The target is a Streptomyces glyoxalase/bleomycin resistance protein/dioxygenase: MARMETNRADDIGGGCGADEEVIPVLRVADAAVAVAWYARLGFVQQWEHRFEPGLPVFTEVARGRVRLFLSEHMGDARPDTLVHLRVTDLDAVAAEFGAEPEEQPWGRETELRDPDGNRLRVGSVDG

The starting binder is an antibody Fv: VH: EVQLQQSGVELVRAGSSVKMSCKASGYNISRGPMNWVKQRPGQGLEWIGYNFALFDYTAYNEKFKGKTTLTVDKSSSTAYMQLRSLTSEDSAVYFCARDVQTKTSGGGTYWGQGTTLTVSS VL: DIQMTQIPSSLSASLGDRVSISCRASQDIDDDLNWYQQKPDGTIKLLIYFADNLESGVPSRFSGSGSGTDYSLTISNLEQEDIATYFCQQHYSTPYTFGGGTKLEIK

Predicted starting complex, target first:
């Protein structure tokens, strides 16, 4: 029965839990530079904000339902953070970065590093 | 297409309160500050404050603290501004504005059409 | 609060003219300055953001310049549709204050 996969998030969430999400925060030195790099992965900047003068910039980039926060604040996240990202267009991503996806026990993937050393292990949603 | 549709003309008595609305469509209202701006007849623009619903954070111009309450109802995609203890000085056009600019684009900035408030004695 | 001094308060010019509007901040605002156009019907739109970036869909005859405390908006080759009131706004520190406005009329 294929019906069990339909609207799973809505069905399982049944109320307040349907709106719950996890948004990784990545430490970046320069939000503008980082935003440009994540755009090559298909992320689109949603907003950027400095709550007061002299404070670091905080921003969101999104690709479909995938959301990341990028923070210039040293206390928000450690450098060199690892995130696993599953995409529908792994080969296009790999071509953009000049990378060759490798076979792993869990599927094809490639590891990319953003300008600040954060690691993205990019795999396919199809395996 | 992003649109901010504000509620209609308000005529109210001095001393009362009013709550005006700004309905957002074409984007998620919680992603970015929603600003409110006052313009009295023949006068310039005055920033009231913003609500950044994603963080449940409100910033006010000190001048309007105690006078205004800014809220967002995410389920209806509507921002609200309540003004209390109305006087003739509150008669103005009030704008909502999504004010989301990036270093690479200003494409997130949109203004509502304004709500005219007239306070009668 | 950061005061924004905008001059002139009104401006009358001819079609095809080049005009400039000045905006001075009471302190350095790190180029975080917007220019807005308010048409006679009251509608407001963004023209320039971060001092010198042209908003998408705005004619290239509009340009912004300046840094630190001194900023300007220039309109080249004035057209009838440019009849409006123009406002600067610093977006550096709350409250996000506006200049007093410049009412532009075409002779």
């Amino acid at each position: 029965m294929a019906r069990m996969e339909t609207n799973r998030a809505d069905d399982i969430g049944g109320g307040c839990g349907a709106d719950e999400e996890v948004i990784p925060v990545l430490r970046v030195a320069d939000a503008a530079v980082a935003v440009a790099w994540y755009a090559r992965l298909g992320f689109v900047q949603q907003w950027e904000h400095r709550f007061e003068p002299g404070l670091p910039v905080f921003t969101e980039v999104a690709r479909g339902r995938v959301r990341l926060f990028l923070s210039e604040h040293m206390g928000d996240a450690r450098p060199d953070t690892l995130v696993h990202l599953r995409v529908t267009d792994l080969d296009a991503v790999a071509a953009e970065f000049g990378a060759e996806p490798e076979e792993q026990p869990w599927g094809r993937e490639t590891e990319l590093r953003d300008p600040d050393g954060n690691r993205l292990r990019v795999g396919s949603v199809d395996g | 297409e992003v649109q901010l549709q504000q509620s209609g003309v308000e005529l109210v008595r001095a001393g009362s309160s009013v709550k005006m609305s700004c309905k957002a469509s074409g984007y998620n209202i919680s992603r970015g500050p929603m600003n409110w701006v006052k313009q009295r007849p023949g006068q310039g623009l005055e920033w009231i404050g913003y609500n950044f619903a994603l963080f449940d954070y409100t910033a006010y111009n000190e001048k309007f603290k105690g006078k205004t309450t800014l809220t967002v109802d995410k389920s209806s995609s509507t921002a609200y501004m309540q003004l209390r203890s109305l006087t003739s000085e509150d008669s103005a056009v009030y704008f909502c504005a999504r004010d989301v600019q990036t270093k690479t684009s200003g494409g997130g900035t949109y203004w509502g059409q304004g709500t005219t408030l007239t306070v009668s004695s | 609060d950061i005061q924004m001094t905008q001059i002139p308060s009104s401006l009358s010019a001819s079609l095809g003219d080049r005009v400039s509007i000045s905006c001075r901040a009471s302190q350095d605002i790190d180029d975080d300055l917007n220019w807005y156009q308010q048409k006679p019907d009251g509608t407001i739109k963004l023209l320039i953001y971060f001092a010198d970036n042209l908003e998408s869909g705005v004619p290239s005859r509009f340009s912004g310049s300046g840094s630190g405390t001194d900023y300007s908006l220039t309109i080249s080759n004035l057209e009838q549709e440019d009849i409006a009131t123009y406002f600067c706004q610093q977006h550096y520190s709350t409250p996000y204050t506006f200049g007093g406005g410049t009412k532009l009329e075409i002779k």

The site centres on target residues Q45 to P53, a strand and loop where aromatic W47, H49 and F51 alternate with charged E48, R50 and E52. The target's F58, E60, R67 and F69 extend this surface. Binder residues are labelled heavy-chain or light-chain, and numbering is sequential along each chain. All structures and binding effects here are computed, not measured.

Heavy-chain Y50 hydrogen-bonds to target H49, heavy-chain L54 rests against target W47 and F69, and heavy-chain K103 grazes target E48. What does heavy-chain Y50N/L54P/K103R do to binding?

Prediction: It impairs it severely. No reliable complex emerges, so the new contacts are unknown. Losing the tyrosine ring or constraining the loop with proline could each be responsible.

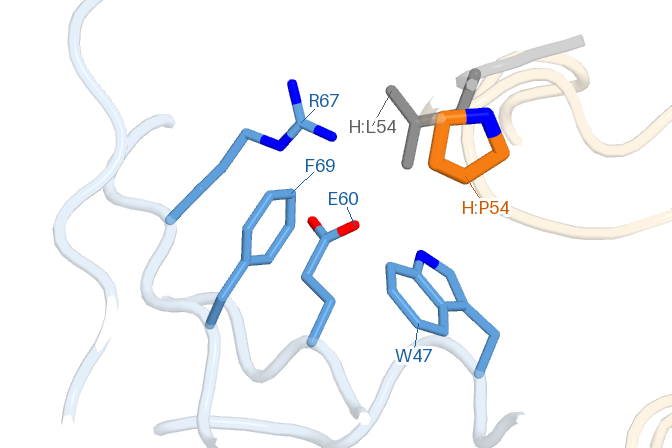
Heavy-chain L54P, with the old side chain gray, the new one orange, and target W47, E60, R67 and F69 blue. Each close-up shows one of several predicted models, with close polar atoms joined by dashes; the discussion ignores those that don't recur across predictions.

Heavy-chain V100 lies against target W47, while heavy-chain K103 and T104 only brush target E48 and Q45. Is heavy-chain V100M/K103N/T104Y at least as good as the parent sequence, the best design so far?

Prediction: No, it falls short. The asparagine hydrogen-bonds to target E48, and the tyrosine contacts target Q45 through E48. But the binder shifts and the methionine loses target W47, which may outweigh those gains.

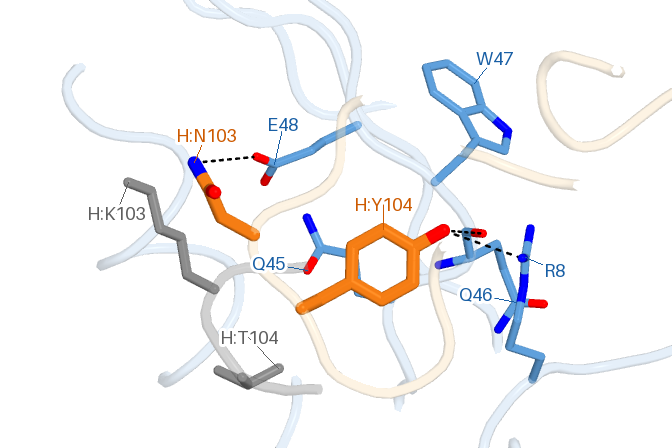
Heavy-chain K103N/T104Y near target Q45, Q46, W47 and E48, with the old binder overlaid on the new pose.

Heavy-chain R31 forms a salt bridge with target E60 and leans on target W47 and R67. Light-chain Y92 meets target P53. Does heavy-chain R31Y with light-chain Y92R make the binder stick better?

Prediction: No, binding worsens. The new tyrosine contacts target E21, I23, W47 and R67 but cannot form a salt bridge, while the new arginine leaves target P53 and sits near positive target R50. Either change in charge could hurt.

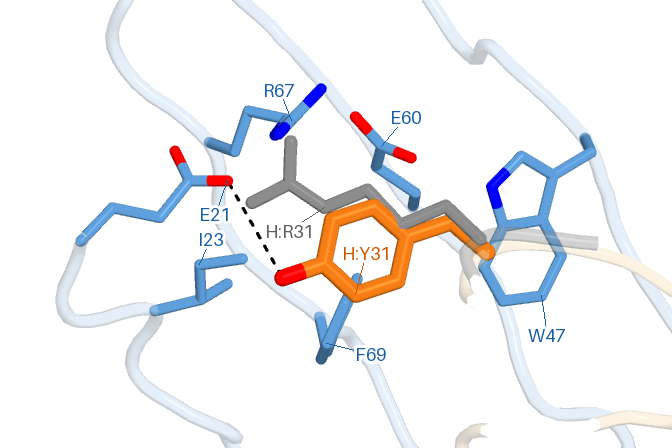
Heavy-chain R31Y among target E21, I23, W47, E60 and R67, with the old binder overlaid on the new pose.

Heavy-chain R31 pairs with target E60, heavy-chain L54 touches target W47 and F69, and light-chain S93 touches target P53. How does heavy-chain R31H/L54H with light-chain S93H affect binding?

Prediction: It impairs it. In a shifted pose, heavy-chain H31 meets target F69, heavy-chain H54 hydrogen-bonds to target D76, and light-chain H93 bonds to target E52. These probably fail to repay the lost salt bridge and contacts with target W47.

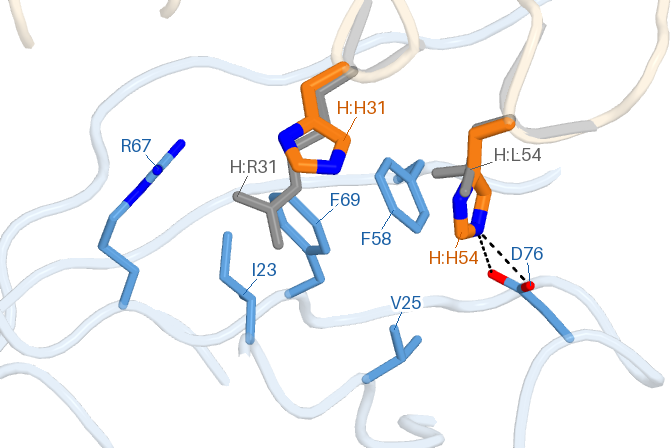
Heavy-chain R31H/L54H near target F58, R67, F69 and D76, with the old binder overlaid on the new pose.

Neither heavy-chain S105 nor T109 touches the target consistently. Does heavy-chain S105A/T109H measure up to the parent sequence?

Prediction: Yes, it roughly matches it. The new residues make no lasting contact either, which likely explains the tie. The edits are not kept.

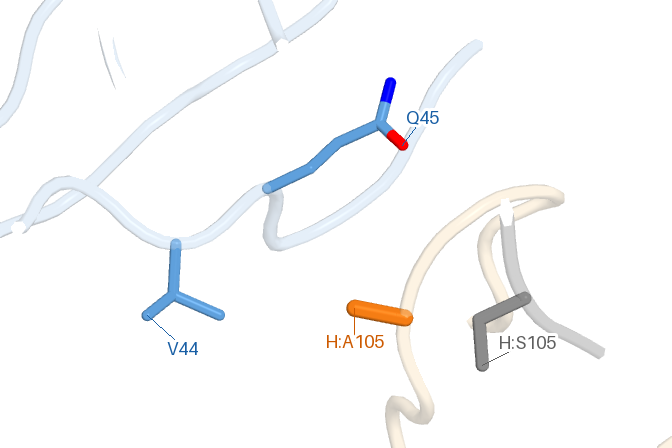
Heavy-chain S105A with target V44 and Q45.

Heavy-chain F55 nestles among target W47, F51 and F58, and heavy-chain K103 skims target E48. Does heavy-chain F55E/K103S tighten binding?

Prediction: No, it weakens it. Of those rings the glutamate keeps only target F58, the serine just grazes target A32, and heavy-chain V100 loses target W47. A charged group is probably a poor fit for this aromatic patch.

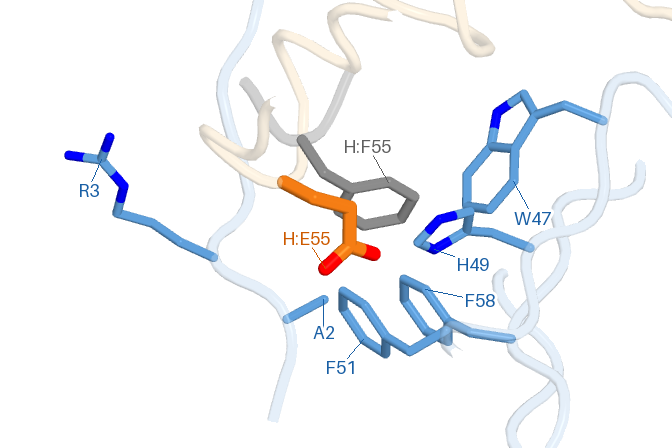
Heavy-chain F55E beside target W47, H49, F51 and F58.

Heavy-chain T102 sits against target Q45 and hydrogen-bonds to it, while heavy-chain T109 has no regular partner on the target. What happens to binding with heavy-chain T102V/T109N?

Prediction: It gets worse. Neither new residue holds the target, heavy-chain V100 loses target W47, and heavy-chain K103 approaches the like charge of target R50. Valine lacks threonine's hydroxyl, so the cost may be a hydrogen bond lost with nothing to replace it.

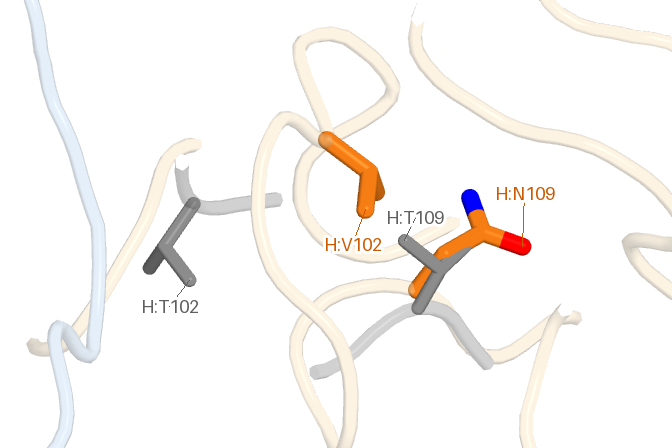
Heavy-chain T102V/T109N, with the old binder overlaid on the new pose.

Heavy-chain Q101 makes glancing contact with target E48, and heavy-chain S105 has no stable contact. Does the heavy-chain Q101N/S105A mutant hold its own against the parent sequence?

Prediction: Yes, it comes out about level. Neither replacement engages the target, and there seems to be little to lose. The starting design remains the parent sequence.

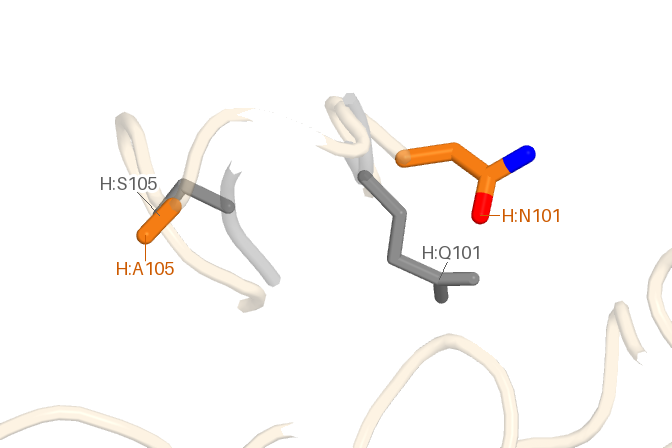
Heavy-chain Q101N/S105A, with no target residue near enough to draw.

Heavy-chain G32 hardly reaches target W47, and light-chain S93 rests on target P53. Does heavy-chain G32P with light-chain S93N give a better grip?

Prediction: Yes, binding improves, and both edits are carried forward. The proline settles against target W47, and the asparagine keeps target P53. Heavy-chain R31 gains target F69 and heavy-chain F52 gains target F51, though heavy-chain F55 lets go of target W47. Proline may add nonpolar surface and steady its loop, but neither edit is tested alone.

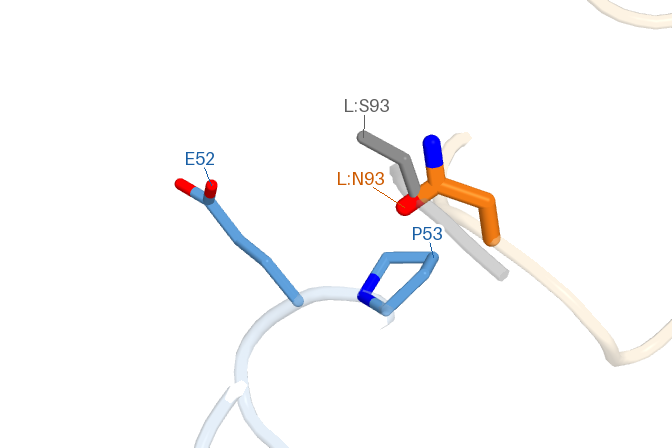
Light-chain S93N beside target E52 and P53.

Heavy-chain P32 now touches target W47, heavy-chain F55 touches target F51 and F58, and light-chain Y92 touches target P53. What is the effect of heavy-chain P32W/F55M with light-chain Y92T?

Prediction: Binding is greatly impaired. The mutant cannot be placed reliably, so contacts offer no explanation. Tryptophan may be too bulky here, and the other edits remove rings from the interface.

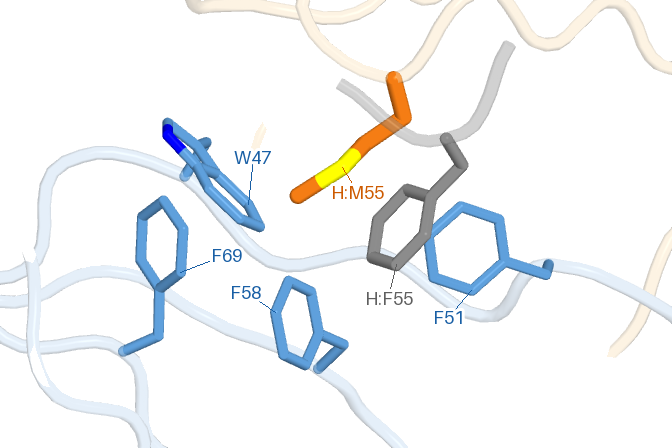
Heavy-chain F55M with target W47, F51, F58 and F69.

In the parent sequence, heavy-chain S105 now hydrogen-bonds to the backbone of target Q45, and light-chain N93 lies on target P53. Is heavy-chain S105T with the light-chain reversion N93S at least as good?

Prediction: Yes, it surpasses the parent sequence and replaces it. Threonine keeps the backbone bond, serine keeps target P53, and light-chain S93 and T94 both hydrogen-bond to target E52. Hydroxyls suit a carboxylate, so these bonds may help. The starting design has the same pair without the bonds, however, so their surroundings probably matter too.

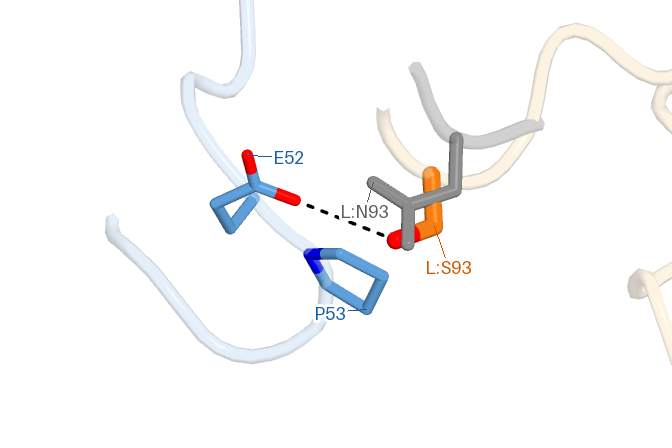
Light-chain N93S beside target E52 and P53.

Heavy-chain P33 lightly touches target H49, and light-chain T94 hydrogen-bonds to target E52. Does heavy-chain P33L with light-chain T94Y strengthen binding?

Prediction: No, it makes it far worse, and there is no trustworthy structure to inspect. The larger side chains may crowd the interface or disrupt the bond to target E52.

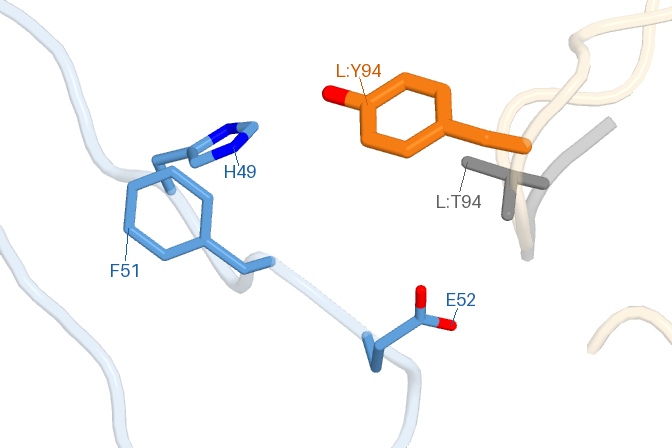
Light-chain T94Y with target H49, F51 and E52.

Heavy-chain Y57 and V100 lean on target F51 and W47 respectively, and heavy-chain T105 bonds to the backbone of target Q45. How does binding respond to heavy-chain Y57W/V100F/T105N?

Prediction: It falls sharply. Each new residue keeps the old partner, and the rings also reach target H49 and Q46. Yet the binder moves, parting heavy-chain P32 from target W47 and heavy-chain F55 from target F51. Added bulk may spoil the fit, though the contacts do not clearly explain so large a drop.

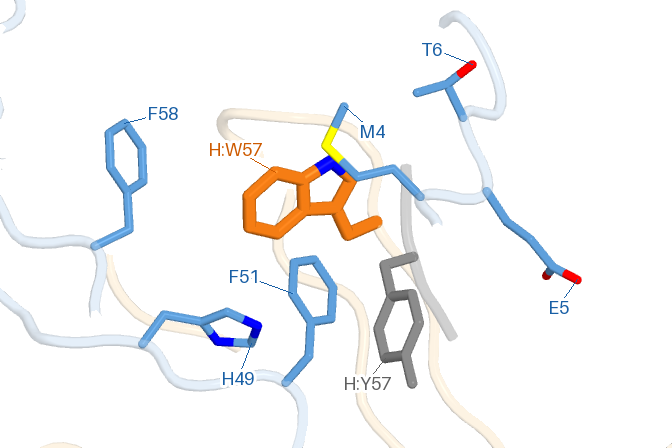
Heavy-chain Y57W near target H49, F51 and F58.

Heavy-chain F52 presses against target W47 and H49, and light-chain Y92 against target P53. Can heavy-chain F52Y with light-chain Y92G equal the parent sequence?

Prediction: No, it falls far short, and its position on the target is uncertain. The added hydroxyl may not fit among the target's rings, while glycine removes a contacting side chain and may loosen its loop.

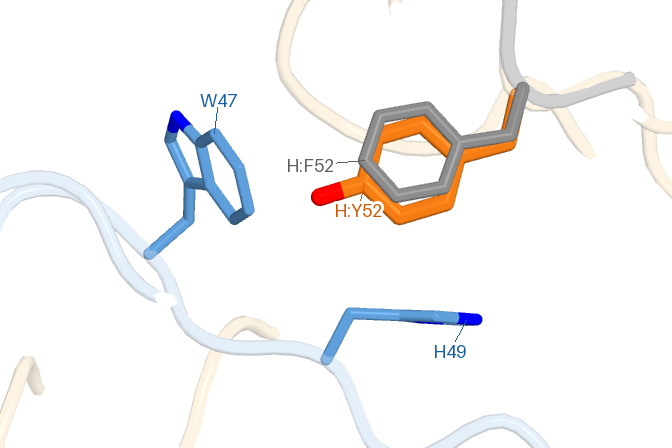
Heavy-chain F52Y by target W47 and H49, with the mutant overlaid on the earlier pose.

Heavy-chain D99 and Q101 have no persistent target contact, while heavy-chain T102 hydrogen-bonds to target Q45 and lies against target Q45, W47 and E48. Does heavy-chain D99I/Q101R/T102V make the binder hold more tightly?

Prediction: Yes, binding improves, and the edits are kept. The arginine lies along target E48, forming a salt bridge and a backbone-to-backbone hydrogen bond despite nearby target R50. The isoleucine has no stable contact, and the valine only skims the target. Heavy-chain N28 gains a hydrogen bond to target E21, and light-chain Y92 gains one to target R50, while heavy-chain L54 and T104 lose target W47 and Q45 respectively. Heavy-chain T102V also appears in an earlier, poorer mutant, so the hold on target E48 plausibly compensates here, though no edit is isolated.

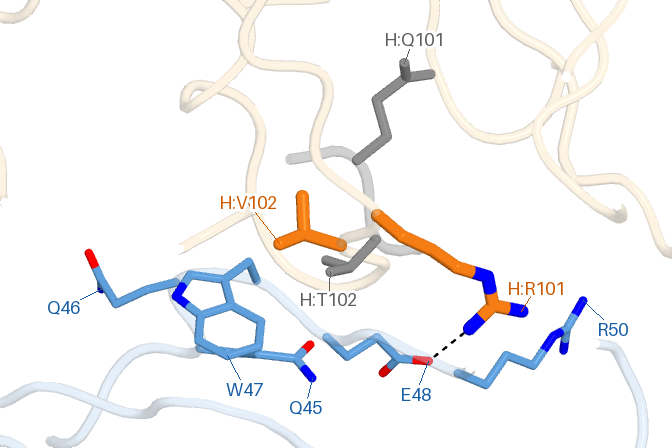
Heavy-chain Q101R/T102V with target Q45, Q46, W47, E48 and R50.

This mutant is the best overall and is predicted to bind far better than the start. It carries heavy-chain G32P/D99I/Q101R/T102V/S105T and the original light chain: VH: EVQLQQSGVELVRAGSSVKMSCKASGYNISRPPMNWVKQRPGQGLEWIGYNFALFDYTAYNEKFKGKTTLTVDKSSSTAYMQLRSLTSEDSAVYFCARIVRVKTTGGGTYWGQGTTLTVSS VL: DIQMTQIPSSLSASLGDRVSISCRASQDIDDDLNWYQQKPDGTIKLLIYFADNLESGVPSRFSGSGSGTDYSLTISNLEQEDIATYFCQQHYSTPYTFGGGTKLEIK

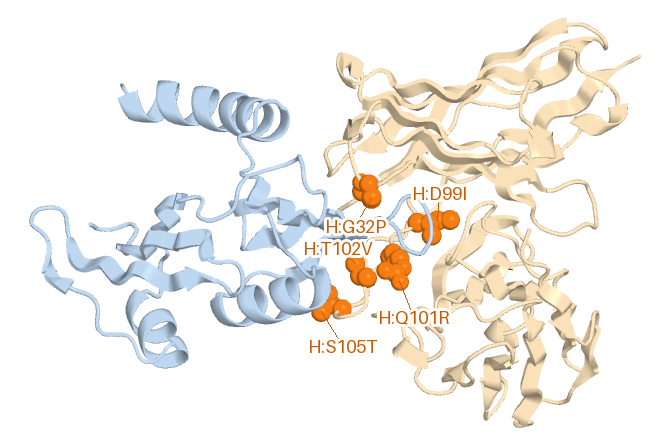
The whole final complex, with the target pale blue, the binder pale orange, and side chains that differ from the start as orange spheres.

The predictions favor a close-fitting, largely nonpolar cover for the target's rings. Heavy-chain P32, F52 and V100 meet target W47; heavy-chain F52, F55 and Y57 meet target F51; heavy-chain L54 meets target F69; and heavy-chain Y50 offers target H49 both a ring and a hydrogen bond.

Around that core, they favor partners for the target's glutamates: arginine at heavy-chain 31 for target E21 and E60, arginine at heavy-chain 101 for target E48, and small hydroxyl side chains at light-chain 93 and 94 for target E52. Tyrosine at light-chain 92 covers target R50 and P53.

Because the edits come in groups, the warnings are inferences. The predictions argue against giving up the salt bridge to target E60, putting charge at heavy-chain 55, replacing light-chain Y92, and placing bulky residues at heavy-chain 32, 33 or 100 or light-chain 94. They favor new contacts that preserve the existing pose over those that come with a shifted binder.